# Fitting a nanobody to a stress response protein

A glutamate sits on a helix of the target, an Asp23/Gls24 family envelope stress response protein from Actinomycetes, and the starting nanobody surrounds it with charged, aromatic and aliphatic side chains. Every structure and every verdict on binding here comes from computation, not experiment.

Target sequence: MAEQPGKQQTATPADIVAEAVGSVPGVAGLHSGMFGEVGTYLPGRRVSGVRLSEGVTEVHVTLHFGAPVRQTAAQIRDVVATMVGGRVDVTVEDVVAPGYELDTEGSSRA

Starting nanobody: DVQLQASGGGSVQAGGSLRLSCVASQNIDSFYLMGWYRQVPGSQRERVALILSDLTLYAGSVEGRFTISRDNAKNSIYLQMNNLKPEDSAVYYCRAFTDYEYWGQGTQVTVSS

In silico complex, binder last:
């Protein structure tokens, strides 16, 4: 779709947060919450697992099984804090087996 | 408008090293995030390494072997790739986030056994 070299696309704060979080070791993906309620709605699309509020950024994730939960959550918090102001709340919603990757909005189960 | 120019790809035997460079057409001091991604034909592009301010993040498959770095004076980021494996063979892309998302041209890395 829009992955052409040099192509310009608008990047929202939610997009940048999601990209950085997805790259933290131990994170299997963003998680949209038990009922799909966590996300940022944009024209024609949605960023799962990131909600930006006044003074608070919420990030919900699925981790790989065996990831050190407290350590990984702290790293996510630190990463997001470099990009946003205010409090960063990290929720680990699920844990999946090694080798699974999330390729859709929403949760995945091992 | 930002242009990203990636270079440094090539062919190398397993266990070898390569260094990729990505030069931006503007100062990168204000960029929110830059990084390297790679793609094998028929697969989705995957994140390899990201750099944000002073933080670096790596895919588990490359941690300990690859190092991303940033040189603001040269408007560049780099990917030092050591102990290369055949599974590292891919087209590598540079990406940057400002208020817009930009991709560079790919540079081919081929690792033979």
């Amino acid at each position: 779709m829009a992955e052409q070299p040099g192509k310009q696309q608008t990047a929202t704060p939610a997009d940048i947060v999601a990209e950085a979080v997805g790259s933290v070791p131990g994170v299997a993906g963003l998680h949209s919450g038990m009922f799909g309620e966590v996300g940022t709605y944009l024209p024609g699309r949605r960023v799962s697992g990131v909600r930006l509020s006044e003074g608070v950024t919420e990030v919900h994730v699925t981790l790989h099984f065996g990831a050190p939960v407290r350590q990984t959550a702290a790293q996510i918090r630190d990463v997001v804090a470099t990009m946003v102001g205010g409090r960063v709340d990290v929720t680990v919603e699920d844990v999946v087996a090694p080798g699974y990757e999330l390729d859709t909005e929403g949760s995945s189960r091992a | 408008d930002v242009q990203l120019q990636a270079s440094g790809g090539g062919s190398v035997q397993a266990g070898g090293s390569l260094r990729l460079s990505c030069v931006a057409s503007q100062n990168i001091d204000s960029f929110y995030l830059m990084g390297w991604y790679r793609q094998v034909p028929g697969s989705q592009r995957e994140r390899v390494a990201l750099i944000l301010s002073d933080l670096t993040l790596y895919a588990g498959s490359v941690e300990g072997r690859f190092t991303i770095s940033r040189d603001n004076a040269k408007n560049s980021i780099y990917l030092q790739m050591n102990n290369l494996k055949p599974e590292d063979s891919a087209v590598y892309y540079c990406r940057a986030f400002t208020d817009y998302e930009y991709w560079g041209q790919g540079t081919q890395v081929t690792v033979s056994s």

Numbering runs sequentially along each chain and follows no antibody scheme. The glutamate is target Glu19, which forms salt bridges with binder Arg47 and Arg95 and a hydrogen bond with binder Tyr37. Among the nanobody's loops, CDR1 lies over target Ile16, CDR2 spans target Ser23 and the helix bearing Val79, and CDR3 follows the target loop from Gln8 to Ala11. All mutations are in the binder, and each round starts from the best design so far.

## The helix face and its flanks

Round 1. Binder Leu33 in CDR1 rests against target Ile16 and Ala20. What does Leu33Trp do?

Result: The variant is predicted to bind far more weakly, and no reliable bound arrangement emerges. The indole ring is probably too bulky for the space leucine fills against the helix.

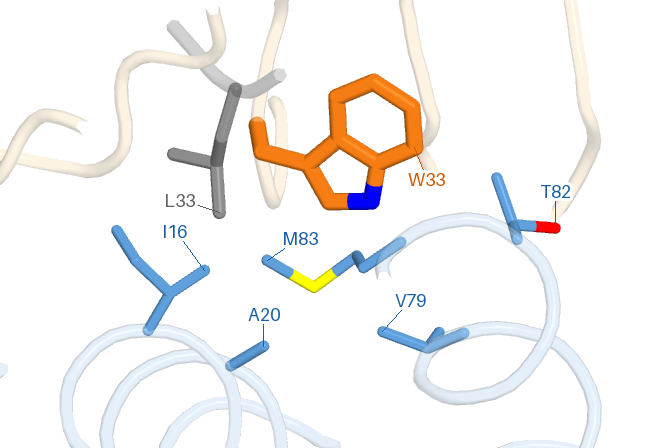
Leu33Trp is shown with the old side chain in gray, the new one in orange, and target Ile16, Ala20, Val79, Thr82 and Met83 in blue. Here and below, any dashes link polar atoms that lie close in one sampled model; some don't hold up in repeat predictions, and the text doesn't count them.

Round 2. Binder Leu50 contacts target Glu19 and Ser23, while binder Tyr102 grazes target Gly6, Lys7 and Gln8. How do Leu50Ala and Tyr102Arg fare together?

Result: Predicted affinity falls sharply, leaving the nanobody's placement uncertain. Alanine may leave a gap over the helix, or arginine may suit the loop poorly; this pair cannot tell the two apart.

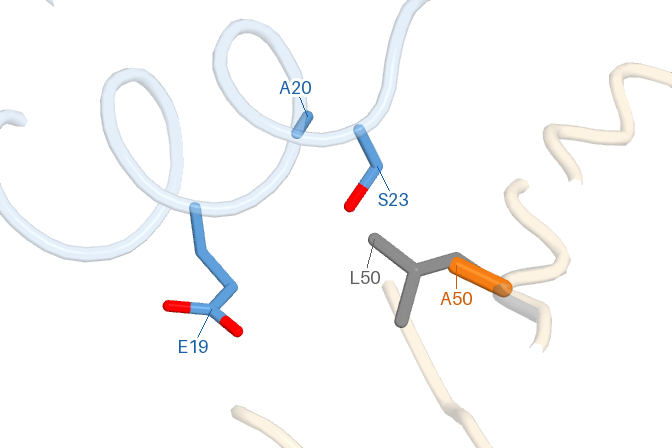
Leu50Ala is overlaid on the earlier pose beside target Glu19, Ala20 and Ser23.

Round 3. Binder Leu55 lies against target Val79 and Thr82, and binder Glu101 shares a backbone hydrogen bond with target Gln9. What follows from Leu55Ile with Glu101Ser?

Result: Predicted binding is improved, and both mutations are carried forward. Ile55 touches the same residues and Ser101 keeps the backbone bond, so the contacts neither explain the gain nor show which mutation supplies it.

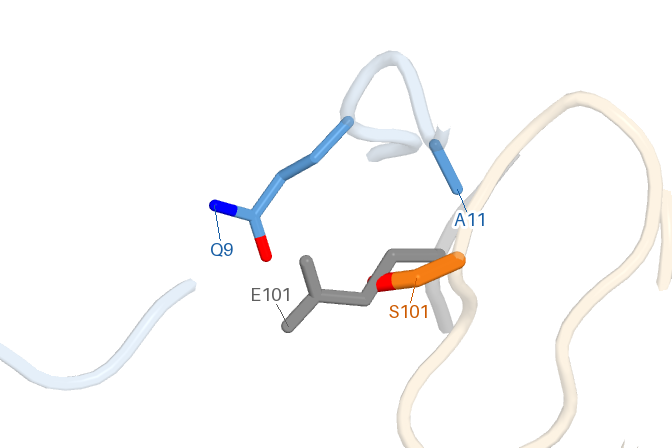
Glu101Ser appears with target Gln9 and Ala11.

Round 4. Binder Leu33 now meets target Ile16 and Glu19, and binder Phe97 covers both of those along with target Ala11. What is the effect of Leu33Ser plus Phe97Leu?

Result: Predicted binding is greatly reduced, with no dependable model of the complex. Shrinking both side chains plausibly strips away too much of the nonpolar cover around target Ile16.

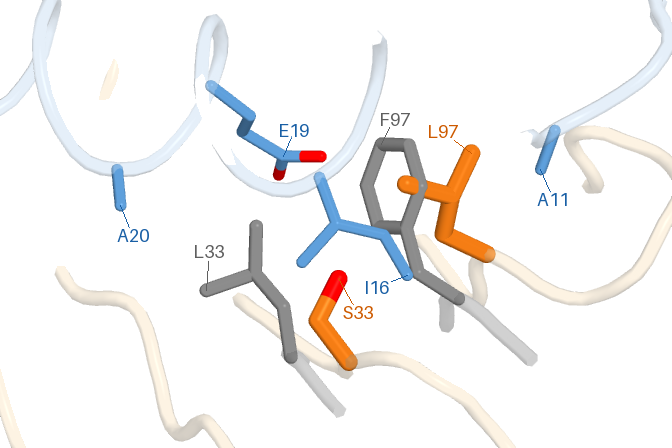
Phe97Leu and Leu33Ser are drawn with target Ala11, Ile16, Glu19 and Ala20.

Round 5. Binder Asp99 and Ser101 pair through their backbones with target Ala11 and Gln9, respectively. How does the design respond to Asp99Met and Ser101Leu?

Result: There is a large fall in predicted affinity, and the binding geometry is unresolved. Both new residues could still make backbone bonds, so one possibility is that greasy side chains favor another shape for CDR3.

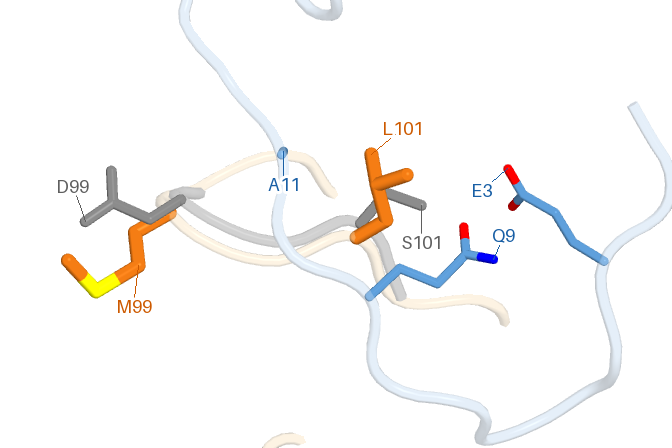
Ser101Leu and Asp99Met are shown with target Glu3, Gln9 and Ala11.

Round 6. Binder Tyr100 lies along target Gln8, Gln9 and Thr10, and binder Leu33 sits on target Ile16 and Glu19. What happens when Leu33Trp is combined with Tyr100Asn?

Result: This pair is predicted to bind much more weakly and cannot be placed with confidence. Tryptophan alone has a similar effect in round 1, so little can be learned about the asparagine.

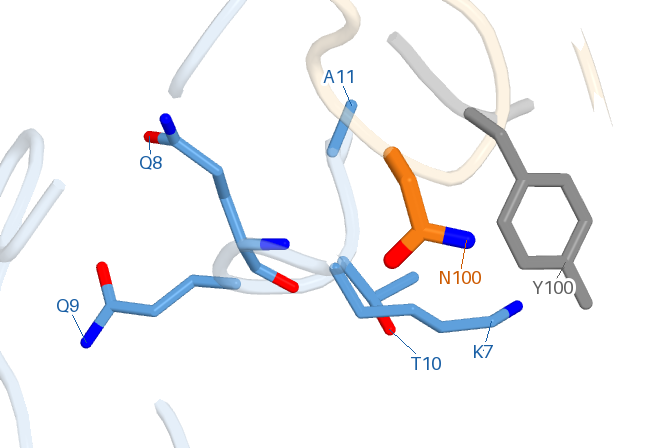
Tyr100Asn is seen with the target stretch from Lys7 to Ala11.

Round 7. Binder Ile55 in CDR2 touches target Val79 and Thr82. What does Ile55Lys change?

Result: Predicted affinity falls. The nanobody adopts a different pose, in which Lys55 contacts target Ala11 and forms a salt bridge with target Glu19. A charged side chain probably suits the patch around target Val79 poorly, and the new salt bridge does not appear to repay the rearrangement.

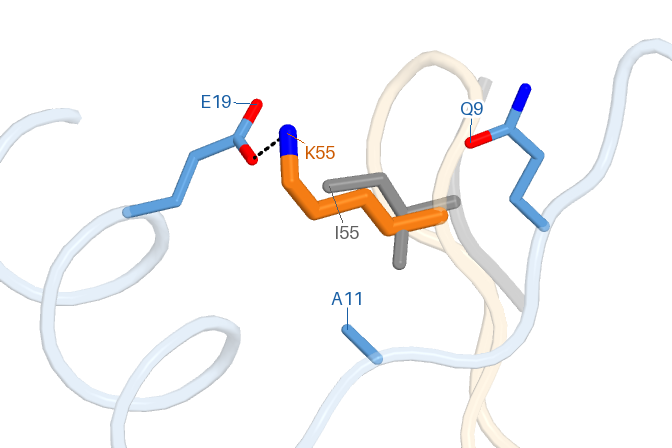
Ile55Lys is shown with target Gln9, Ala11 and Glu19, the earlier binder overlaid on the variant's pose.

## The target loop and the neighboring helices

Round 8. Binder Tyr100 spans target Gln8 to Thr10, and binder Tyr102 leans on target Gln8. What comes of Tyr100Asn with Tyr102Arg?

Result: Predicted binding is much reduced, and no trustworthy pose is found. The flat rings may give the extended target loop a surface to lie on, which these polar replacements lack.

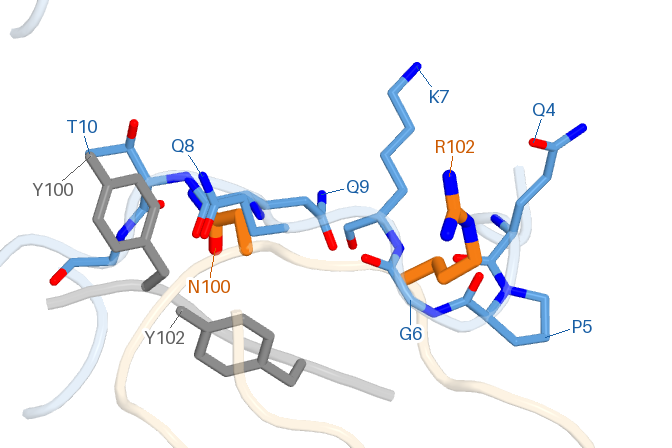
Tyr100Asn and Tyr102Arg are superimposed on the earlier pose, with target residues Gln4 to Ala11.

Round 9. Binder Ser53 has no consistent partner on the target, whereas binder Tyr100 lines target Gln8 to Thr10. How do Ser53Thr and Tyr100Glu affect the design?

Result: Predicted affinity drops steeply, without a well-defined complex. Trading the ring for a carboxylate is the likelier cause, given its contacts, though the threonine may contribute.

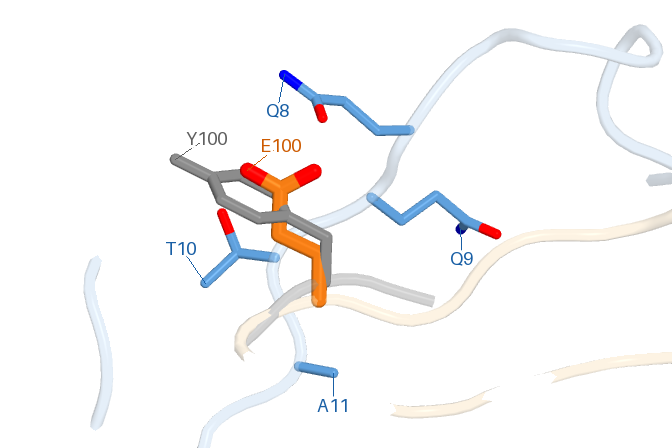
Tyr100Glu is overlaid on the earlier pose beside target Gln8, Gln9, Thr10 and Ala11.

Round 10. Binder Leu33 touches both Ile16 and Glu19 of the target. What does Leu33Lys bring?

Result: The nanobody is predicted to bind far more weakly, and its position becomes uncertain despite the nearby opposite charge. Taken with the tryptophan and serine variants, this suggests that the position needs a medium-sized nonpolar side chain.

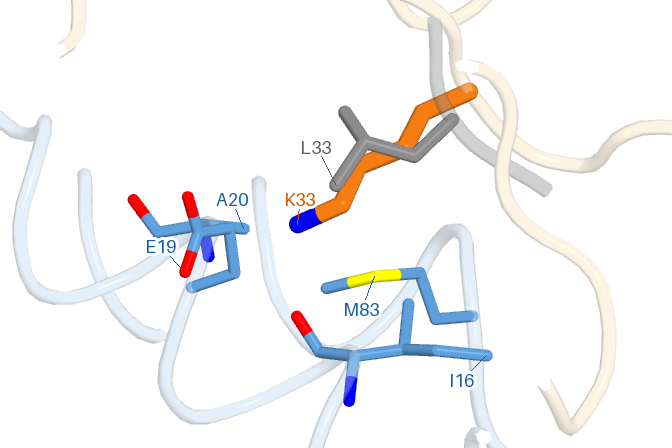
Leu33Lys is placed on the earlier pose among target Ile16, Glu19, Ala20 and Met83.

Round 11. Binder Phe97 contacts target Ala11, Ile16 and Glu19, and the backbone of binder Asp99 bonds to that same alanine. What do Phe97Tyr and Asp99Gly do together?

Result: Predicted binding is strongly reduced, with no credible arrangement to inspect. The added hydroxyl may be hard to bury, or glycine may make CDR3 too flexible.

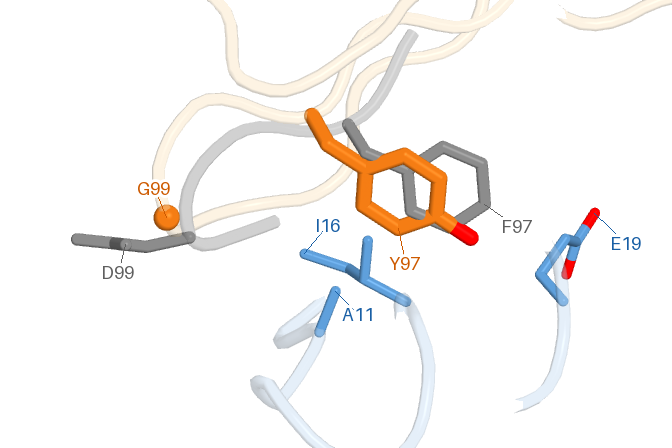
Phe97Tyr and Asp99Gly appear with target Ala11, Ile16 and Glu19.

Round 12. Binder Leu52 rests on target Met83, and binder Ser101 pairs with the backbone of target Gln9. How does Leu52Arg with Ser101Thr compare with the best design so far?

Result: It is predicted to bind more weakly. Arg52 lies against target Thr82 and Met83 and hydrogen bonds to the threonine, while Thr101 makes backbone bonds with target Gln8 and Gln9 and touches Ala11. Binder Asp1 gains a salt bridge to target Lys7, binder Arg45 meets target Glu3, and binder Tyr100 exchanges target Gln8 for Lys7. These added contacts do not explain the decline, although drawing arginine out of water may carry a cost.

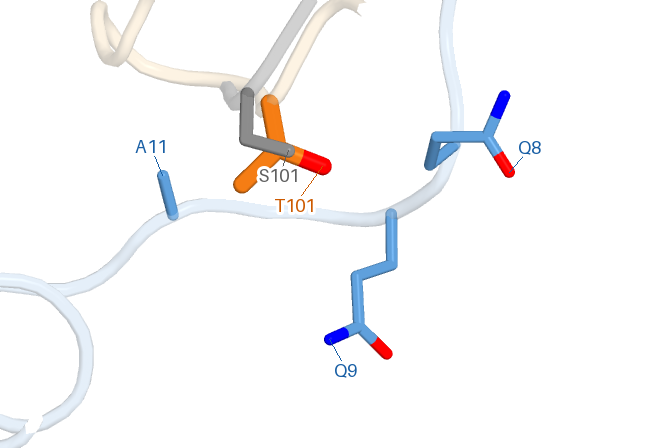
Ser101Thr is drawn with target Gln8, Gln9 and Ala11.

Round 13. Binder Tyr102 sits against target Gln8. What is the effect of Tyr102Asn alone?

Result: Predicted affinity falls a long way, and the complex is no longer modelled reliably. The tyrosine seems to matter more than its modest contact suggests, perhaps by supporting the shape of CDR3. Its loss could also account for rounds 2 and 8.

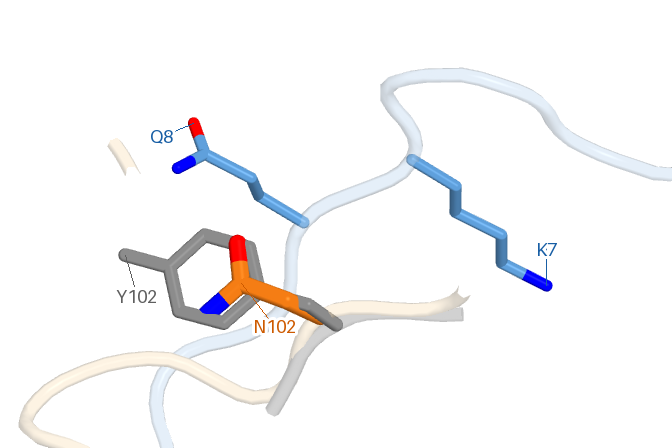
Tyr102Asn is shown beside target Lys7 and Gln8.

Round 14. Binder Phe97 covers target Ala11, Ile16 and Glu19, and binder Tyr100 follows target Gln8 to Thr10. What happens with Phe97Met and Tyr100Thr?

Result: Much weaker binding is predicted, with no settled pose. Losing aromatic surface against both helix and loop is a plausible reason, though the share of each mutation is unknown.

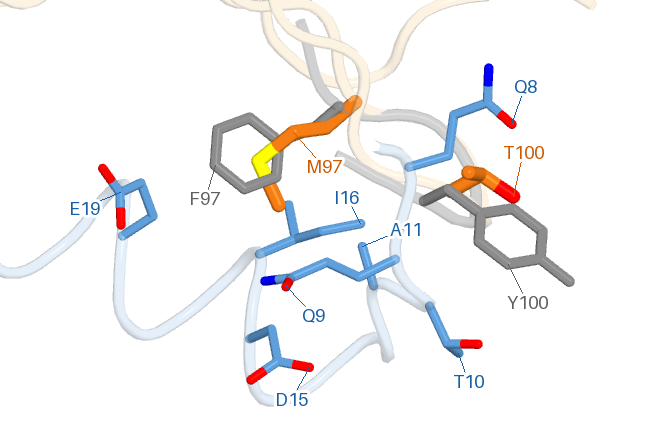
Phe97Met and Tyr100Thr appear with target Gln8 to Ala11, Asp15, Ile16 and Glu19.

Round 15. Binder Tyr32 contacts target Ile16, and binder Thr98 only brushes target Ala11 and Ile16. What follows from Tyr32Pro with Thr98Ser?

Result: Predicted affinity rises, and both mutations join the best design so far. Pro32 still meets target Ile16 and Ser98 remains a glancing contact, while binder Phe97 loses target Ala11 and binder Tyr100 loses target Gln8. The contacts offer no clear reason for the gain. Proline may stiffen CDR1 in a useful shape, but neither mutation is tested alone.

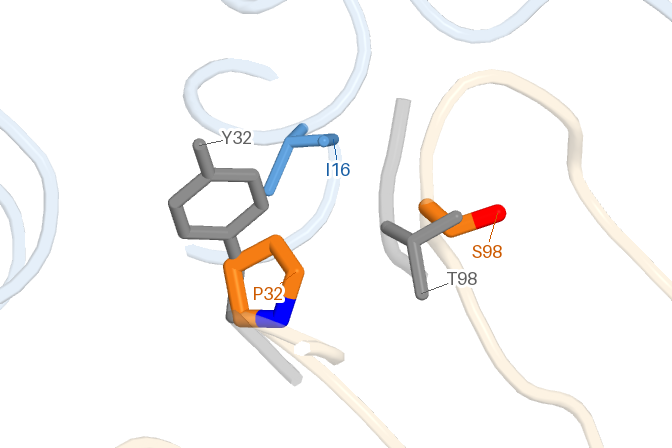
Tyr32Pro and Thr98Ser are shown with target Ile16.

Round 16. Binder Asp99 bonds to the backbone of target Ala11, and binder Tyr100 now touches target Lys7, Gln9 and Thr10. How do Asp99Ala and Tyr100Gly fare?

Result: Predicted binding is greatly reduced. The backbone bond disappears, and Ala99 and Gly100 merely skim the target loop. Binder Phe97 regains target Ala11 and binder Tyr102 picks up target Gln8, apparently too little to offset the lost ring and bond.

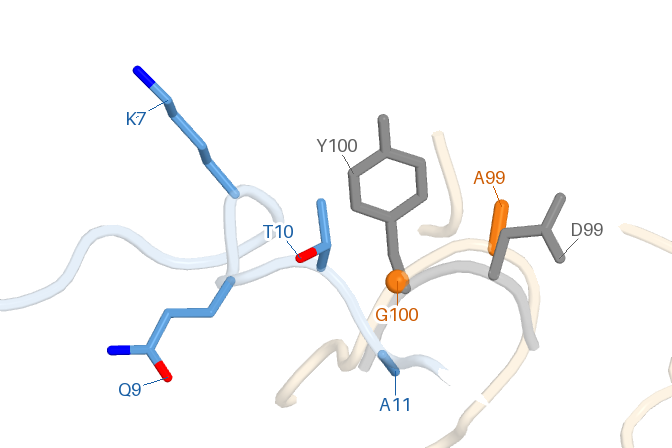
Tyr100Gly and Asp99Ala are drawn with target Lys7, Gln9, Thr10 and Ala11.

## CDR2 and the patch around target Val79

Round 17. Binder Ser53 lies just within reach of target Thr82. What does Ser53Asp do?

Result: The variant is predicted to bind more weakly. Asp53 makes no lasting contact with the target, although binder Tyr102 gains one with target Gln8. An unpaired charge beside a largely nonpolar patch may be the cost.

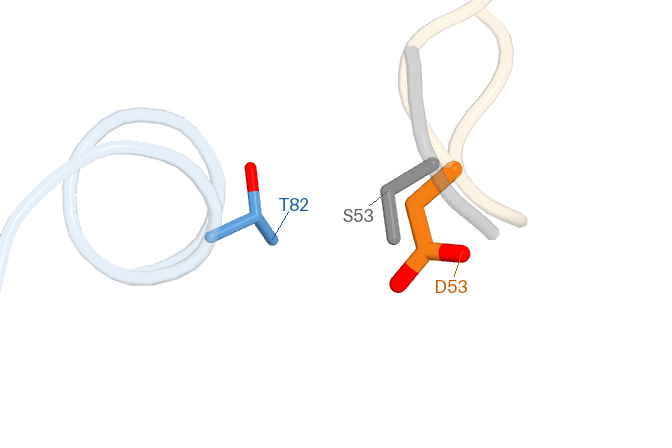
Ser53Asp is shown with target Thr82.

Round 18. Binder Leu52 now lies against target Val79 and Met83. What comes of Leu52Gly?

Result: The design is predicted to bind more tightly, and glycine is kept. Gly52 has no stable target contact, but binder Leu57 now reaches target Ala20, and binder Tyr100 and Tyr102 both meet target Gln8. Removing the side chain may let the nanobody seat better, which would also fit the decline seen with bulky arginine in round 12.

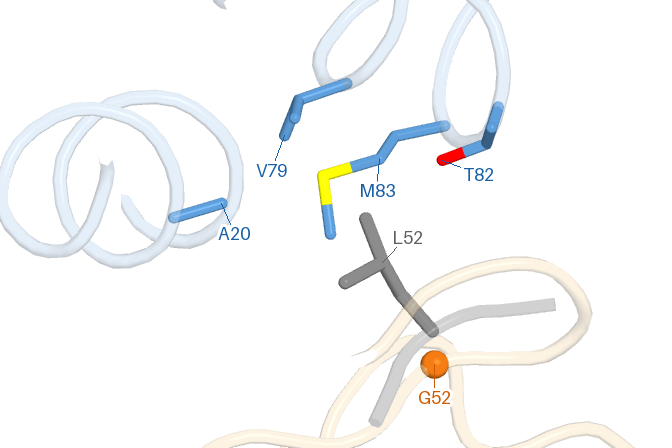
Leu52Gly appears with target Ala20, Val79, Thr82 and Met83.

Round 19. Binder Ile55 touches target Val79, and binder Leu57 nestles among target Ala20, Ser23 and Val79. What is the effect of Ile55Val with Leu57Phe?

Result: Predicted affinity falls sharply. Val55 loses steady contact with the target, and Phe57 lies on target Ser23, Val24 and Val79, giving up Ala20. Valine may be too short, or the ring too broad to sit where leucine does.

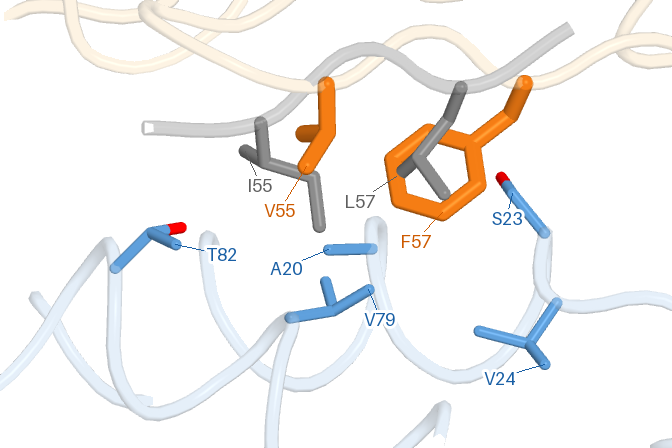
Leu57Phe and Ile55Val are drawn with target Ala20, Ser23, Val24, Val79 and Thr82.

## The whole interface

The best design overall comes from round 18 and carries Tyr32Pro, Leu52Gly, Leu55Ile, Thr98Ser and Glu101Ser. It is predicted to bind far more tightly than the starting nanobody, and its interface is modelled with confidence.

Final nanobody: DVQLQASGGGSVQAGGSLRLSCVASQNIDSFPLMGWYRQVPGSQRERVALIGSDITLYAGSVEGRFTISRDNAKNSIYLQMNNLKPEDSAVYYCRAFSDYSYWGQGTQVTVSS

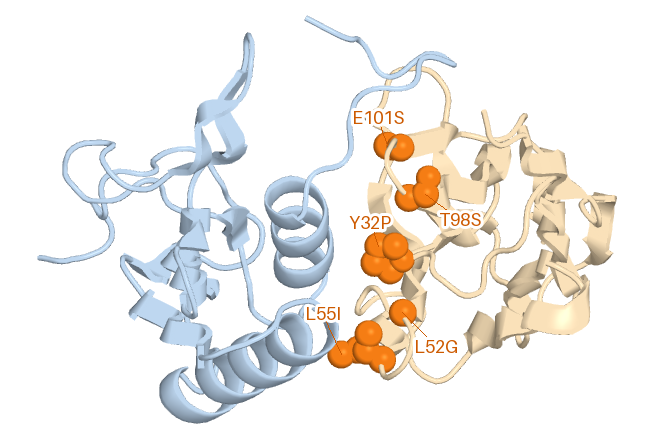
The whole complex shows the target in pale blue and the binder in pale orange, with side chains that differ from the start as orange spheres.

The predictions favor a binder that encloses target Glu19, with Arg47 and Arg95 supplying positive charge and Tyr37 a hydrogen bond. Binder Arg47 also hydrogen bonds to target Gly22 and Ser23. These binder positions are never mutated, so their importance is inferred from contacts alone. Around them, nonpolar binder residues cover the helix: Pro32, Leu33, Leu50 and Phe97. The evidence is firmest for Leu33, where either tryptophan or lysine alone greatly reduces predicted binding.

Along the target loop, the predictions favor backbone pairing through binder positions 99 and 101, with aspartate and serine there and tyrosines at 100 and 102. A single mutation supports Tyr102, whereas Tyr100 is changed only in pairs, all of which fare much worse. Near target Val79, they favor branched aliphatic side chains, binder Ile55 and Leu57, with glycine leaving room at 52.

The changes to avoid, by these predictions, are removing the aromatic rings of CDR3, adding bulk at binder position 33, and placing charge at 33, 53, 55 or possibly 52. An extra salt bridge or hydrogen bond is no guarantee of higher predicted affinity on this target, where the fit of the whole surface appears to count for more.